Biochemist: The target is a DUF4185 domain-containing protein from Rhodococcus: MSVQFLGGEFVMLYGNEANGTIEMRTSARPEGPWSEARVLVPHREIGGLYAPFIHPWSTDTDLYFTASRWGDYNVILLRTTLS

The starting antibody Fv, numbered sequentially along each chain, is: VH: EVQLVQSGAEVKKPGSSVKVSCKASGGSFKDYLFSWVRQAPGQGLEWMGGIIPVFDKANYAQKFQGRVTITADESTSTAYMELSSLRSEDTAVYYCARLDVFLLDDSVSWGQGTLVTVSS VL: NFMLTQPHSVSESPGKTVTISCTRSSGNSGYSDIYWYQQRPGSAPTTVIYRGNKRPSGVPDRFSGSIDSSSNSASLTISGLKTEDEADYYCQSLDYLTFIAVFGGGTKLTVL

Co-folded model of the target and the binder:
Amino acid sequence: MSVQFLGGEFVMLYGNEANGTIEMRTSARPEGPWSEARVLVPHREIGGLYAPFIHPWSTDTDLYFTASRWGDYNVILLRTTLS
Amino acid sequence: EVQLVQSGAEVKKPGSSVKVSCKASGGSFKDYLFSWVRQAPGQGLEWMGGIIPVFDKANYAQKFQGRVTITADESTSTAYMELSSLRSEDTAVYYCARLDVFLLDDSVSWGQGTLVTVSS
Amino acid sequence: NFMLTQPHSVSESPGKTVTISCTRSSGNSGYSDIYWYQQRPGSAPTTVIYRGNKRPSGVPDRFSGSIDSSSNSASLTISGLKTEDEADYYCQSLDYLTFIAVFGGGTKLTVL
Repeated sequence: MSVQFLGGEFVMLYGNEANGTIEMRTSARPEGPWSEARVLVPHREIGGLYAPFIHPWSTDTDLYFTASRWGDYNVILLRTTLS
Repeated sequence: EVQLVQSGAEVKKPGSSVKVSCKASGGSFKDYLFSWVRQAPGQGLEWMGGIIPVFDKANYAQKFQGRVTITADESTSTAYMELSSLRSEDTAVYYCARLDVFLLDDSVSWGQGTLVTVSS
Repeated sequence: NFMLTQPHSVSESPGKTVTISCTRSSGNSGYSDIYWYQQRPGSAPTTVIYRGNKRPSGVPDRFSGSIDSSSNSASLTISGLKTEDEADYYCQSLDYLTFIAVFGGGTKLTVL
């Protein structure tokens, strides 16, 4: 799980072990309430992902994060557009 | 396919500066890592630094810290490397390379190289 | 601060297989990736392996890359060697948190 304050909100990334996906939720406060989950990266092409870490250079419009792959434990770098 | 075209060869005197350009065409610019790599005659490849234009942040090899400045101009899709306080051992071919680090298209491209000769 | 160590030179006959190692001197490689470059005399480098084991379009499948985390090393393997494979080969690490890269010293491949 990785949490950072971006664009006026707390952004939380975590792994969904059942699907091998990384999910995002947002909140105005660190304790919640948290938004509905948004799947960031489908695992179909990349395989299962876990251990997300929000890259410190993320912006209000673009979330950069690393994740590990289940199959080979290699770290990959990913980008998701916010909003 | 992306092409990286670098500025022409330069002859410089010791103590001066050189600025080499690297223009990207046929592909996206801002979401790629632009690395600068040099090769002195008979020597291997040496990383100098790089920039990801969307972050507008450059990182440098410790050896070049304080002498190298790397910048990017999104409006012209051009990356620049400026090396100051030139010495004869800075004589080399200077390359730019464009790397996909975000799983966009997995591309890695190299420029043709720019010979910089530092002599009296 | 770490170094990537490659053998200075390797040689092998046409049709055979060669493996070029790339070993990180210290530190952990947890956020790093590996690239392999080929350079023929008088030419700019070209990429033969990216992301540890992937080939760019146009690179023959006789080129392969592998990572051995337990020995802190990566390898480039070239099977079915051809005389045109004679070149210098460089490994490069790239750290995804800092975007700092390090090059190995290079390996001269001779095909005899």

Structural biologist: All structures and outcomes here are computed predictions rather than measurements, and real binding may differ.

Biochemist: Light L97 rests against target F53 and makes a backbone hydrogen bond to target H55. Is light L97I likely to gain or lose affinity?

Structural biologist: It is predicted to lose affinity, so the start remains the running best. The variant has no reliable pose, which leaves no contacts to explain the loss. Branching nearer the backbone may fit poorly in this setting.

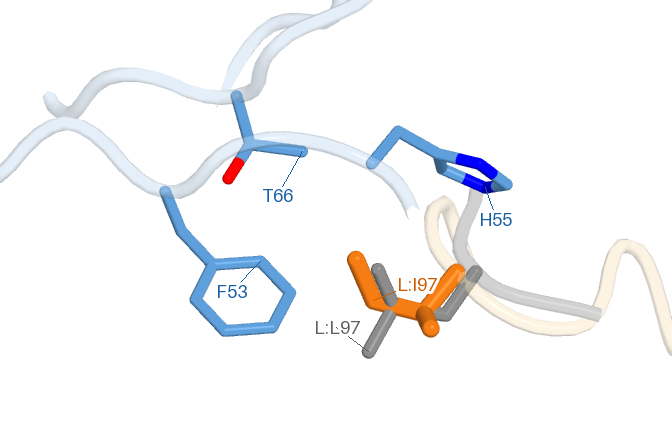
Light L97I near target F53, H55 and T66, with the old side chain gray, the new one orange and target residues blue. Here and below, any dashes link polar atoms that lie close in one sampled model; some don't hold up in repeat predictions, and the text doesn't count them.

Biochemist: Light D33 has no steady contact with the target. If we make light D33V, do we lose predicted affinity?

Structural biologist: No, the prediction is a gain, and the change is carried forward. The valine packs against target V75, and light Y96 picks up target I76. A small hydrophobic group probably suits this nonpolar spot better than a carboxylate, which is costly to strip of water.

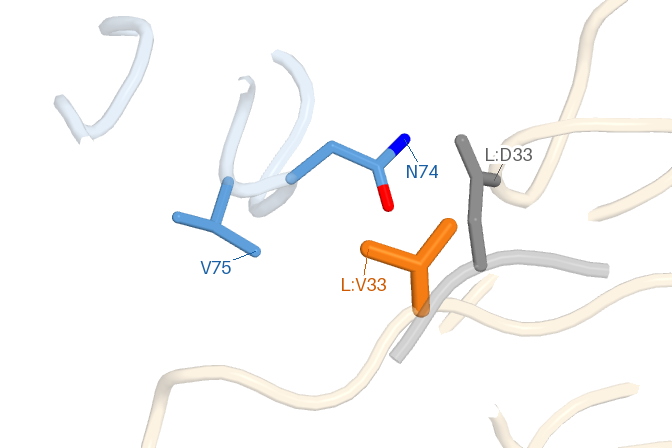
Light D33V beside target N74 and V75.

Biochemist: Heavy L104 only grazes target R79, while light L97 still meets target F53 and H55. Can heavy L104E/light L97I be regarded as beneficial?

Structural biologist: Yes, it is predicted to be beneficial, and both changes enter the running best. Heavy E104 forms a salt bridge with target R79 and a hydrogen bond to target H43. Light I97 keeps the leucine's contacts and adds target P56. Heavy F102 also gains target R79, while heavy L103 loses target L78. Charge pairing plausibly helps, especially as light L97I fares worse alone, but the background now differs and neither change can take sole credit.

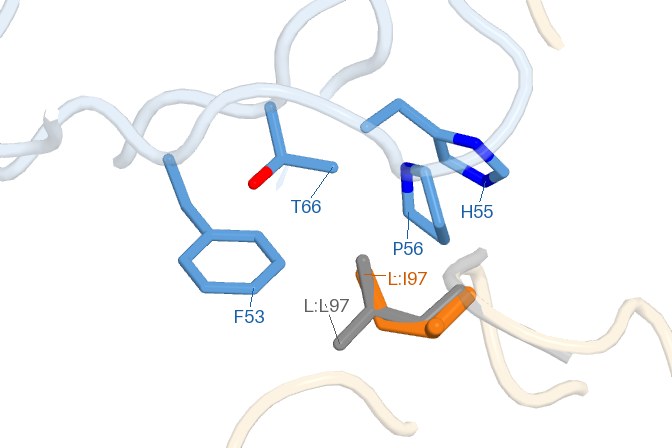
Light L97I with target F53, H55, P56 and T66.

Biochemist: Light Y96 has a backbone hydrogen bond to target H55 and lies against target I76 and L77. Light F99 touches target W57 and L77. Is light Y96F/F99Y likely to gain or lose affinity?

Structural biologist: It is expected to lose a great deal, and no dependable pose emerges. One ring sheds a hydroxyl and the other acquires one. Burying the new hydroxyl among nonpolar groups could be costly, though this step cannot separate the two.

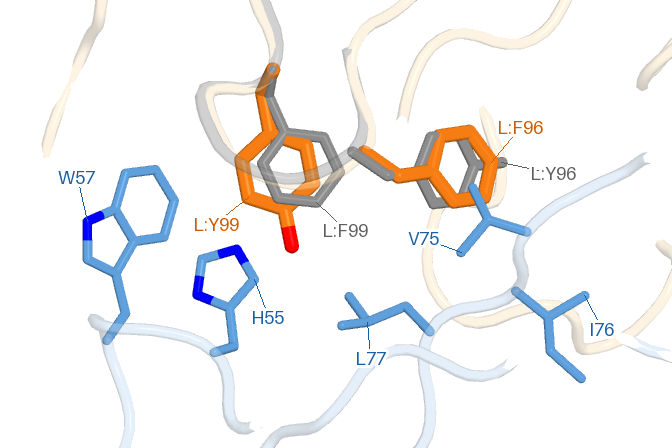
Light Y96F/F99Y laid onto the earlier pose, with target H55, W57, I76 and L77.

Biochemist: Heavy F102 sits against target Y64, L77 and R79, and light Y96 meets target H55, I76 and L77. With heavy F102W/light Y96N, do we lose predicted affinity?

Structural biologist: Yes, computed affinity falls sharply, and the antibody cannot be placed with confidence. Tryptophan may be too bulky, and asparagine removes an aromatic surface; either could be responsible.

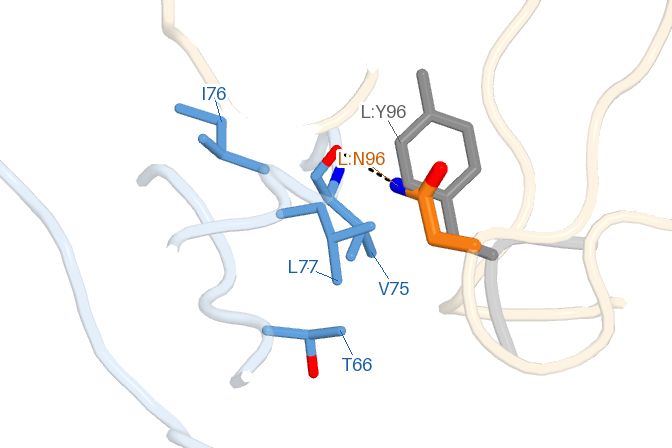
Light Y96N near target T66, V75, I76 and L77.

Biochemist: Heavy L103 touches target I76 and has a backbone hydrogen bond to target R44. Light Y96 also leans on target I76, besides H55 and L77. Can heavy L103F/light Y96F be considered beneficial?

Structural biologist: No, it is predicted to be detrimental. Heavy F103 finds no steady contact. Light F96 keeps target H55 and L77 but trades I76 for V75, and light R51 gains a hydrogen bond to that valine's backbone. Salt bridges vanish from heavy E104 to target R79, heavy D106 to target R44 and light K54 to target D72, suggesting a wider shift of the interface.

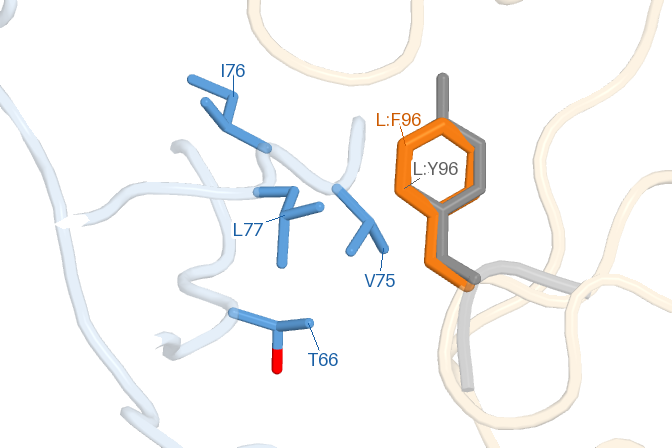
Light Y96F near target T66, V75, I76 and L77.

Biochemist: Heavy F102 covers target Y64, L77 and R79, and light F99 covers target W57 and L77. Which way is affinity likely to move with heavy F102I/light F99N?

Structural biologist: Far downward, by the prediction, with no trustworthy pose. Both changes take a ring away from target L77, so I infer that the hydrophobic center of the interface is left poorly covered.

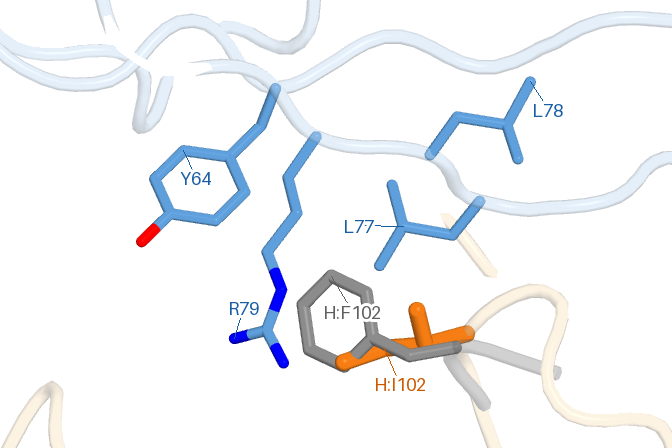
Heavy F102I laid onto the earlier pose, with target Y64, L77, L78 and R79.

Biochemist: In the running best, heavy L103 still meets target R44 and I76, and light Y96 target H55, I76 and L77. Do we lose predicted affinity with heavy L103F/light Y96D?

Structural biologist: Yes, modelled affinity drops steeply, and the pose is uncertain. This fares worse than heavy L103F/light Y96F, which points to the aspartate. A short, charged side chain is probably a poor substitute for a ring against a nonpolar strand.

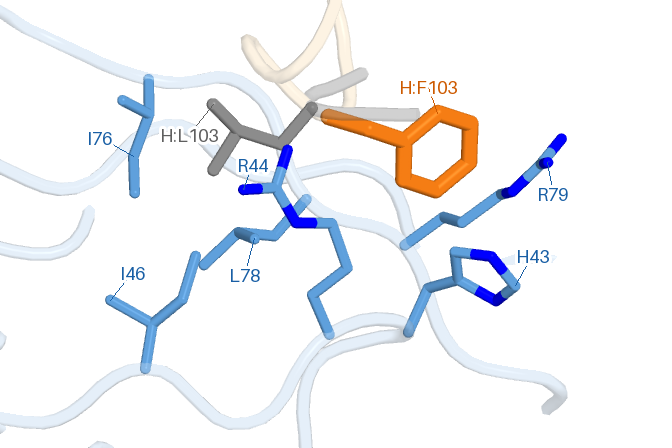
Heavy L103F laid onto the earlier pose, with target H43, R44, I76, L78 and R79.

Biochemist: Heavy E104 pairs with target R79 and H43, and light R51 makes a backbone hydrogen bond to target N74. Can heavy E104R/light R51S be expected to help engagement?

Structural biologist: No, it is predicted to be strongly detrimental. Neither new residue holds a steady contact, and the salt bridges from heavy D106 to target R44 and light K54 to target D72 disappear. Repulsion between heavy R104 and target R79 is a plausible cause, though the serine may contribute.

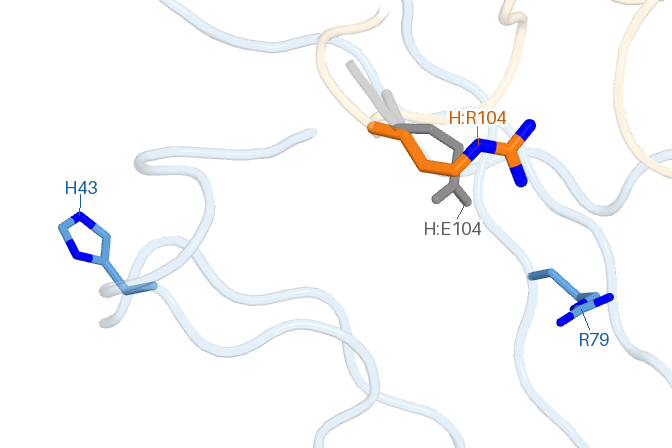
Heavy E104R with target H43 and R79.

Biochemist: Heavy F55 lies against target W57 and Y64. Is heavy F55L likely to gain or lose affinity?

Structural biologist: It is predicted to lose affinity. Leucine reaches the same partners, and heavy I52 even gains target W57, so the contacts alone do not explain it. A flat ring may simply match these aromatic neighbors better.

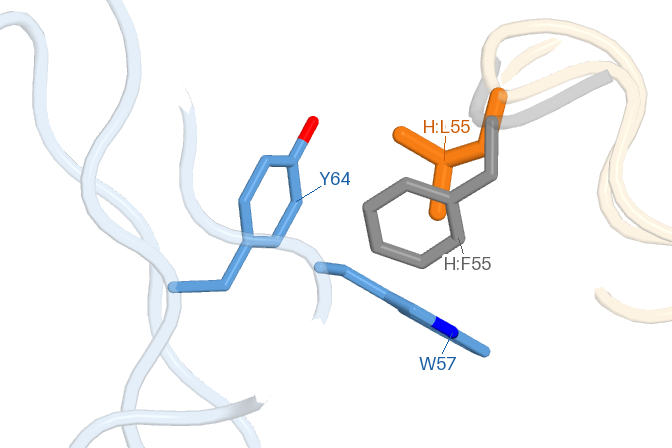
Heavy F55L beside target W57 and Y64.

Biochemist: Heavy E104 has its salt bridge to target R79 and hydrogen bond to target H43. If we make heavy E104D, do we lose predicted affinity?

Structural biologist: Yes, computed affinity falls. Aspartate keeps the salt bridge but loses target H43, and heavy D106 parts from target R44. The charge is unchanged, so glutamate's extra reach seems to matter.

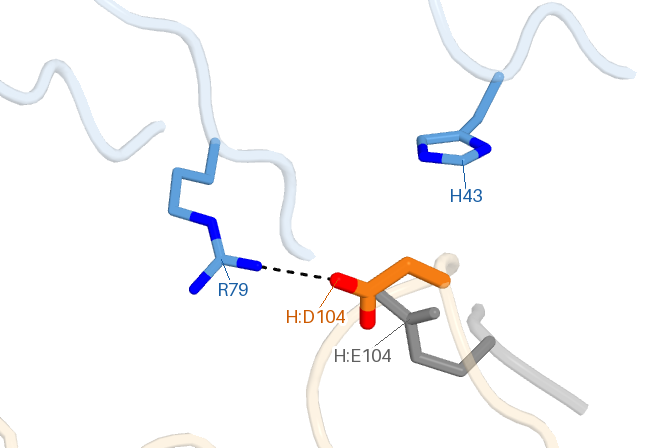
Heavy E104D with target H43 and R79.

Biochemist: Heavy S28, in CDR-H1, makes no lasting contact with the target. Can heavy S28N be regarded as beneficial?

Structural biologist: Yes, it is predicted to be beneficial and joins the running best. The asparagine makes no lasting contact either. Elsewhere, heavy F55 gains target L77, light R51 hydrogen-bonds to the backbone of target V75, and heavy E104 switches its salt bridge from target R79 to R69. Heavy L103 loses target I76, and heavy D106 loses target R44. The effect is presumably indirect, and these exchanges do not clearly explain it.

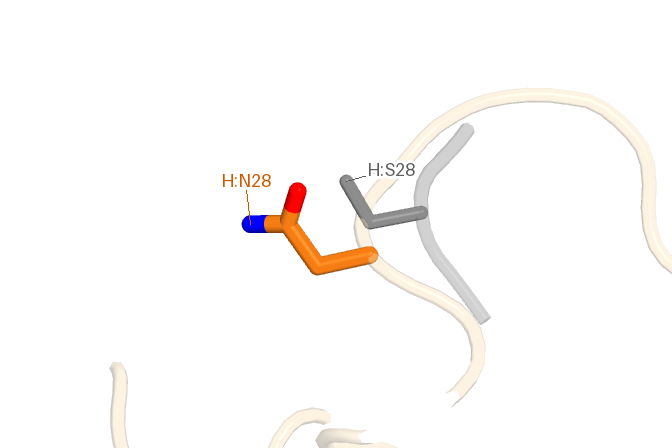
Heavy S28N, with no target residue close enough to be drawn.

Biochemist: Heavy F102 now contacts target Y64, L77, L78 and R79. Is heavy F102M likely to raise or lower affinity?

Structural biologist: It is expected to lower it greatly. Methionine retains only target Y64 and L77. Heavy F55 and V101 both lose target L77, and light R51 loses its bond to target V75. The rigid ring probably fills this site and supports its neighbors in a way a flexible chain cannot.

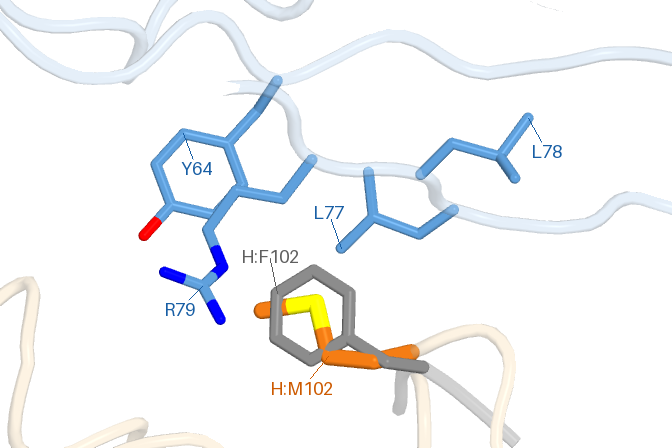
Heavy F102M among target Y64, L77, L78 and R79.

Biochemist: Light Y31, in CDR-L1, rests on target F53. If we make light Y31L, do we lose predicted affinity?

Structural biologist: Yes, modelled affinity falls. Leucine contacts target V75 instead of F53, and that apparently does not make up for losing the contact between aromatic rings.

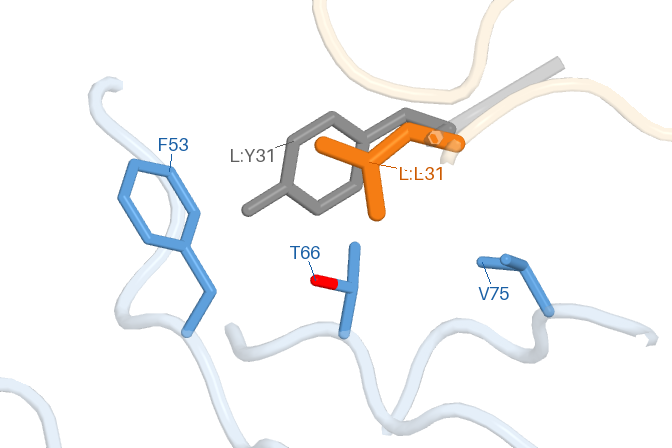
Light Y31L with target F53, T66 and V75.

Biochemist: Light V33 now only brushes target N74 and V75. Can light V33S be considered beneficial?

Structural biologist: No, it is predicted to be detrimental, even though serine hydrogen-bonds to the backbone of target V75. That bond may merely replace one to water. Both serine and aspartate rank below valine, suggesting a preference for a nonpolar side chain.

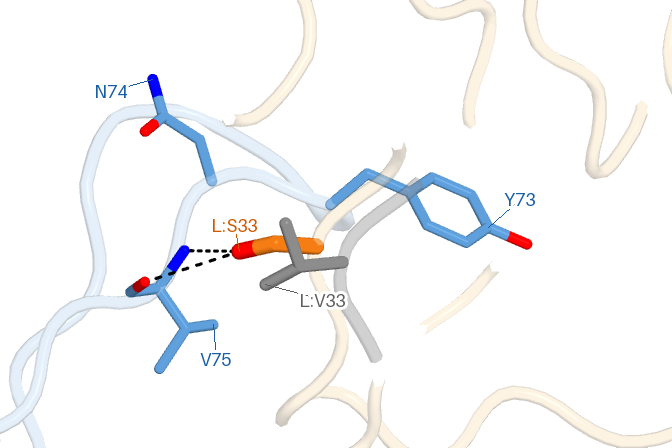
Light V33S beside target Y73, N74 and V75.

Biochemist: Heavy F102 remains against target Y64, L77, L78 and R79. Is heavy F102Y likely to gain or lose affinity?

Structural biologist: It is predicted to lose heavily. No convincing pose remains to show why, but the only addition is a hydroxyl, which may lack room or a polar partner. Together with methionine's result, this suggests a close fit to phenylalanine.

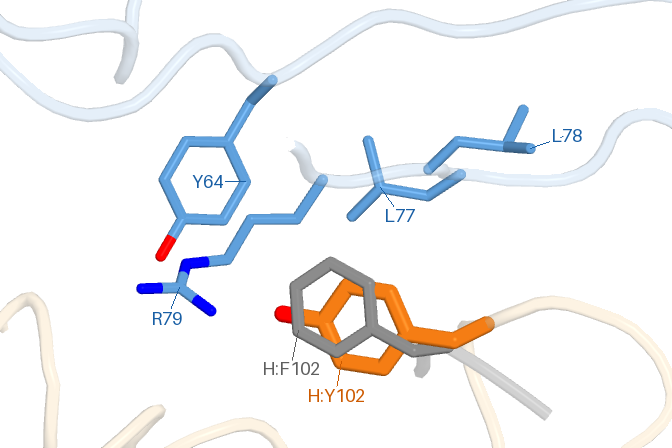
Heavy F102Y among target Y64, L77, L78 and R79.

Biochemist: Light Y31 and I97 both touch target F53, and the isoleucine also meets target P56 and bonds through its backbone to target H55. With light Y31T/I97T, do we lose predicted affinity?

Structural biologist: Yes, computed affinity falls a long way. Light T31 only skims target V75, and light T97 keeps just the backbone bond. The smaller, more polar threonines probably leave this target loop uncovered, though their shares cannot be separated.

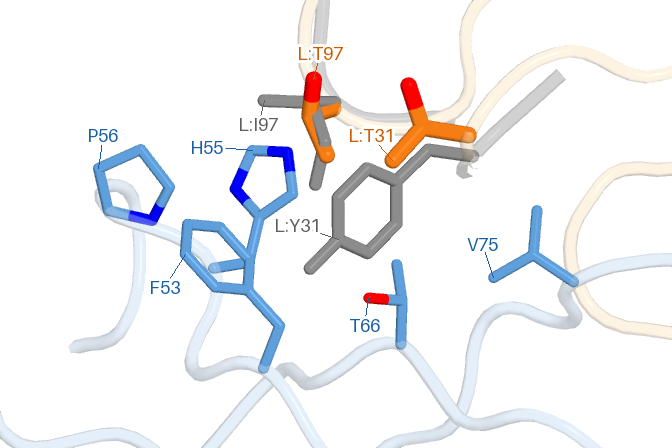
Light Y31T/I97T with target F53, H55, P56 and V75.

Biochemist: Which design ranks best overall?

Structural biologist: The one carrying heavy S28N/L104E and light D33V/L97I: VH: EVQLVQSGAEVKKPGSSVKVSCKASGGNFKDYLFSWVRQAPGQGLEWMGGIIPVFDKANYAQKFQGRVTITADESTSTAYMELSSLRSEDTAVYYCARLDVFLEDDSVSWGQGTLVTVSS VL: NFMLTQPHSVSESPGKTVTISCTRSSGNSGYSVIYWYQQRPGSAPTTVIYRGNKRPSGVPDRFSGSIDSSSNSASLTISGLKTEDEADYYCQSLDYITFIAVFGGGTKLTVL

Its predicted binding is far better than the start's, with moderate confidence in the interface.

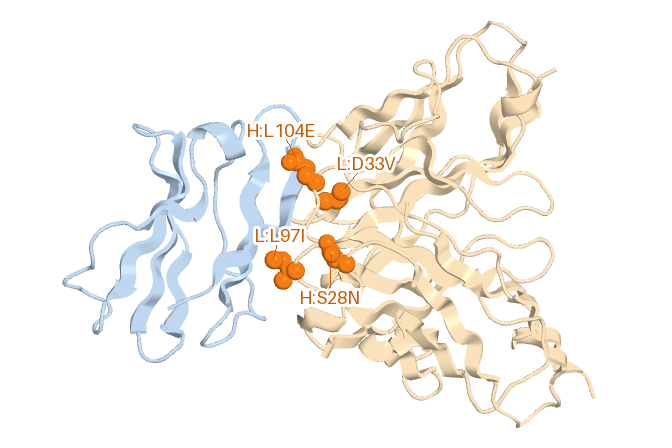
The whole final complex, with the target pale blue, the binder pale orange and side chains that differ from the start as orange spheres.

Biochemist: What does this target want from a binder?

Structural biologist: The predictions favor aromatic cover over target W57, Y64 and L77. Phenylalanine at heavy 102 is the clearest preference, and it also beats leucine at heavy 55. Light Y96 and F99 appear to belong to this core, though they are only changed alongside other residues. At the target loop, the predictions favor light Y31 and a hydrophobic light 97 against target F53, with backbone hydrogen bonds from light 96 and 97 to target H55.

They also favor a small nonpolar valine at light 33, a glutamate at heavy 104 within reach of target R69 or R79, and, for unclear reasons, asparagine at heavy 28. They disfavor shortening that glutamate, probably also reversing its charge, putting small polar groups on the hydrophobic patches, and even conservative replacements of heavy F102.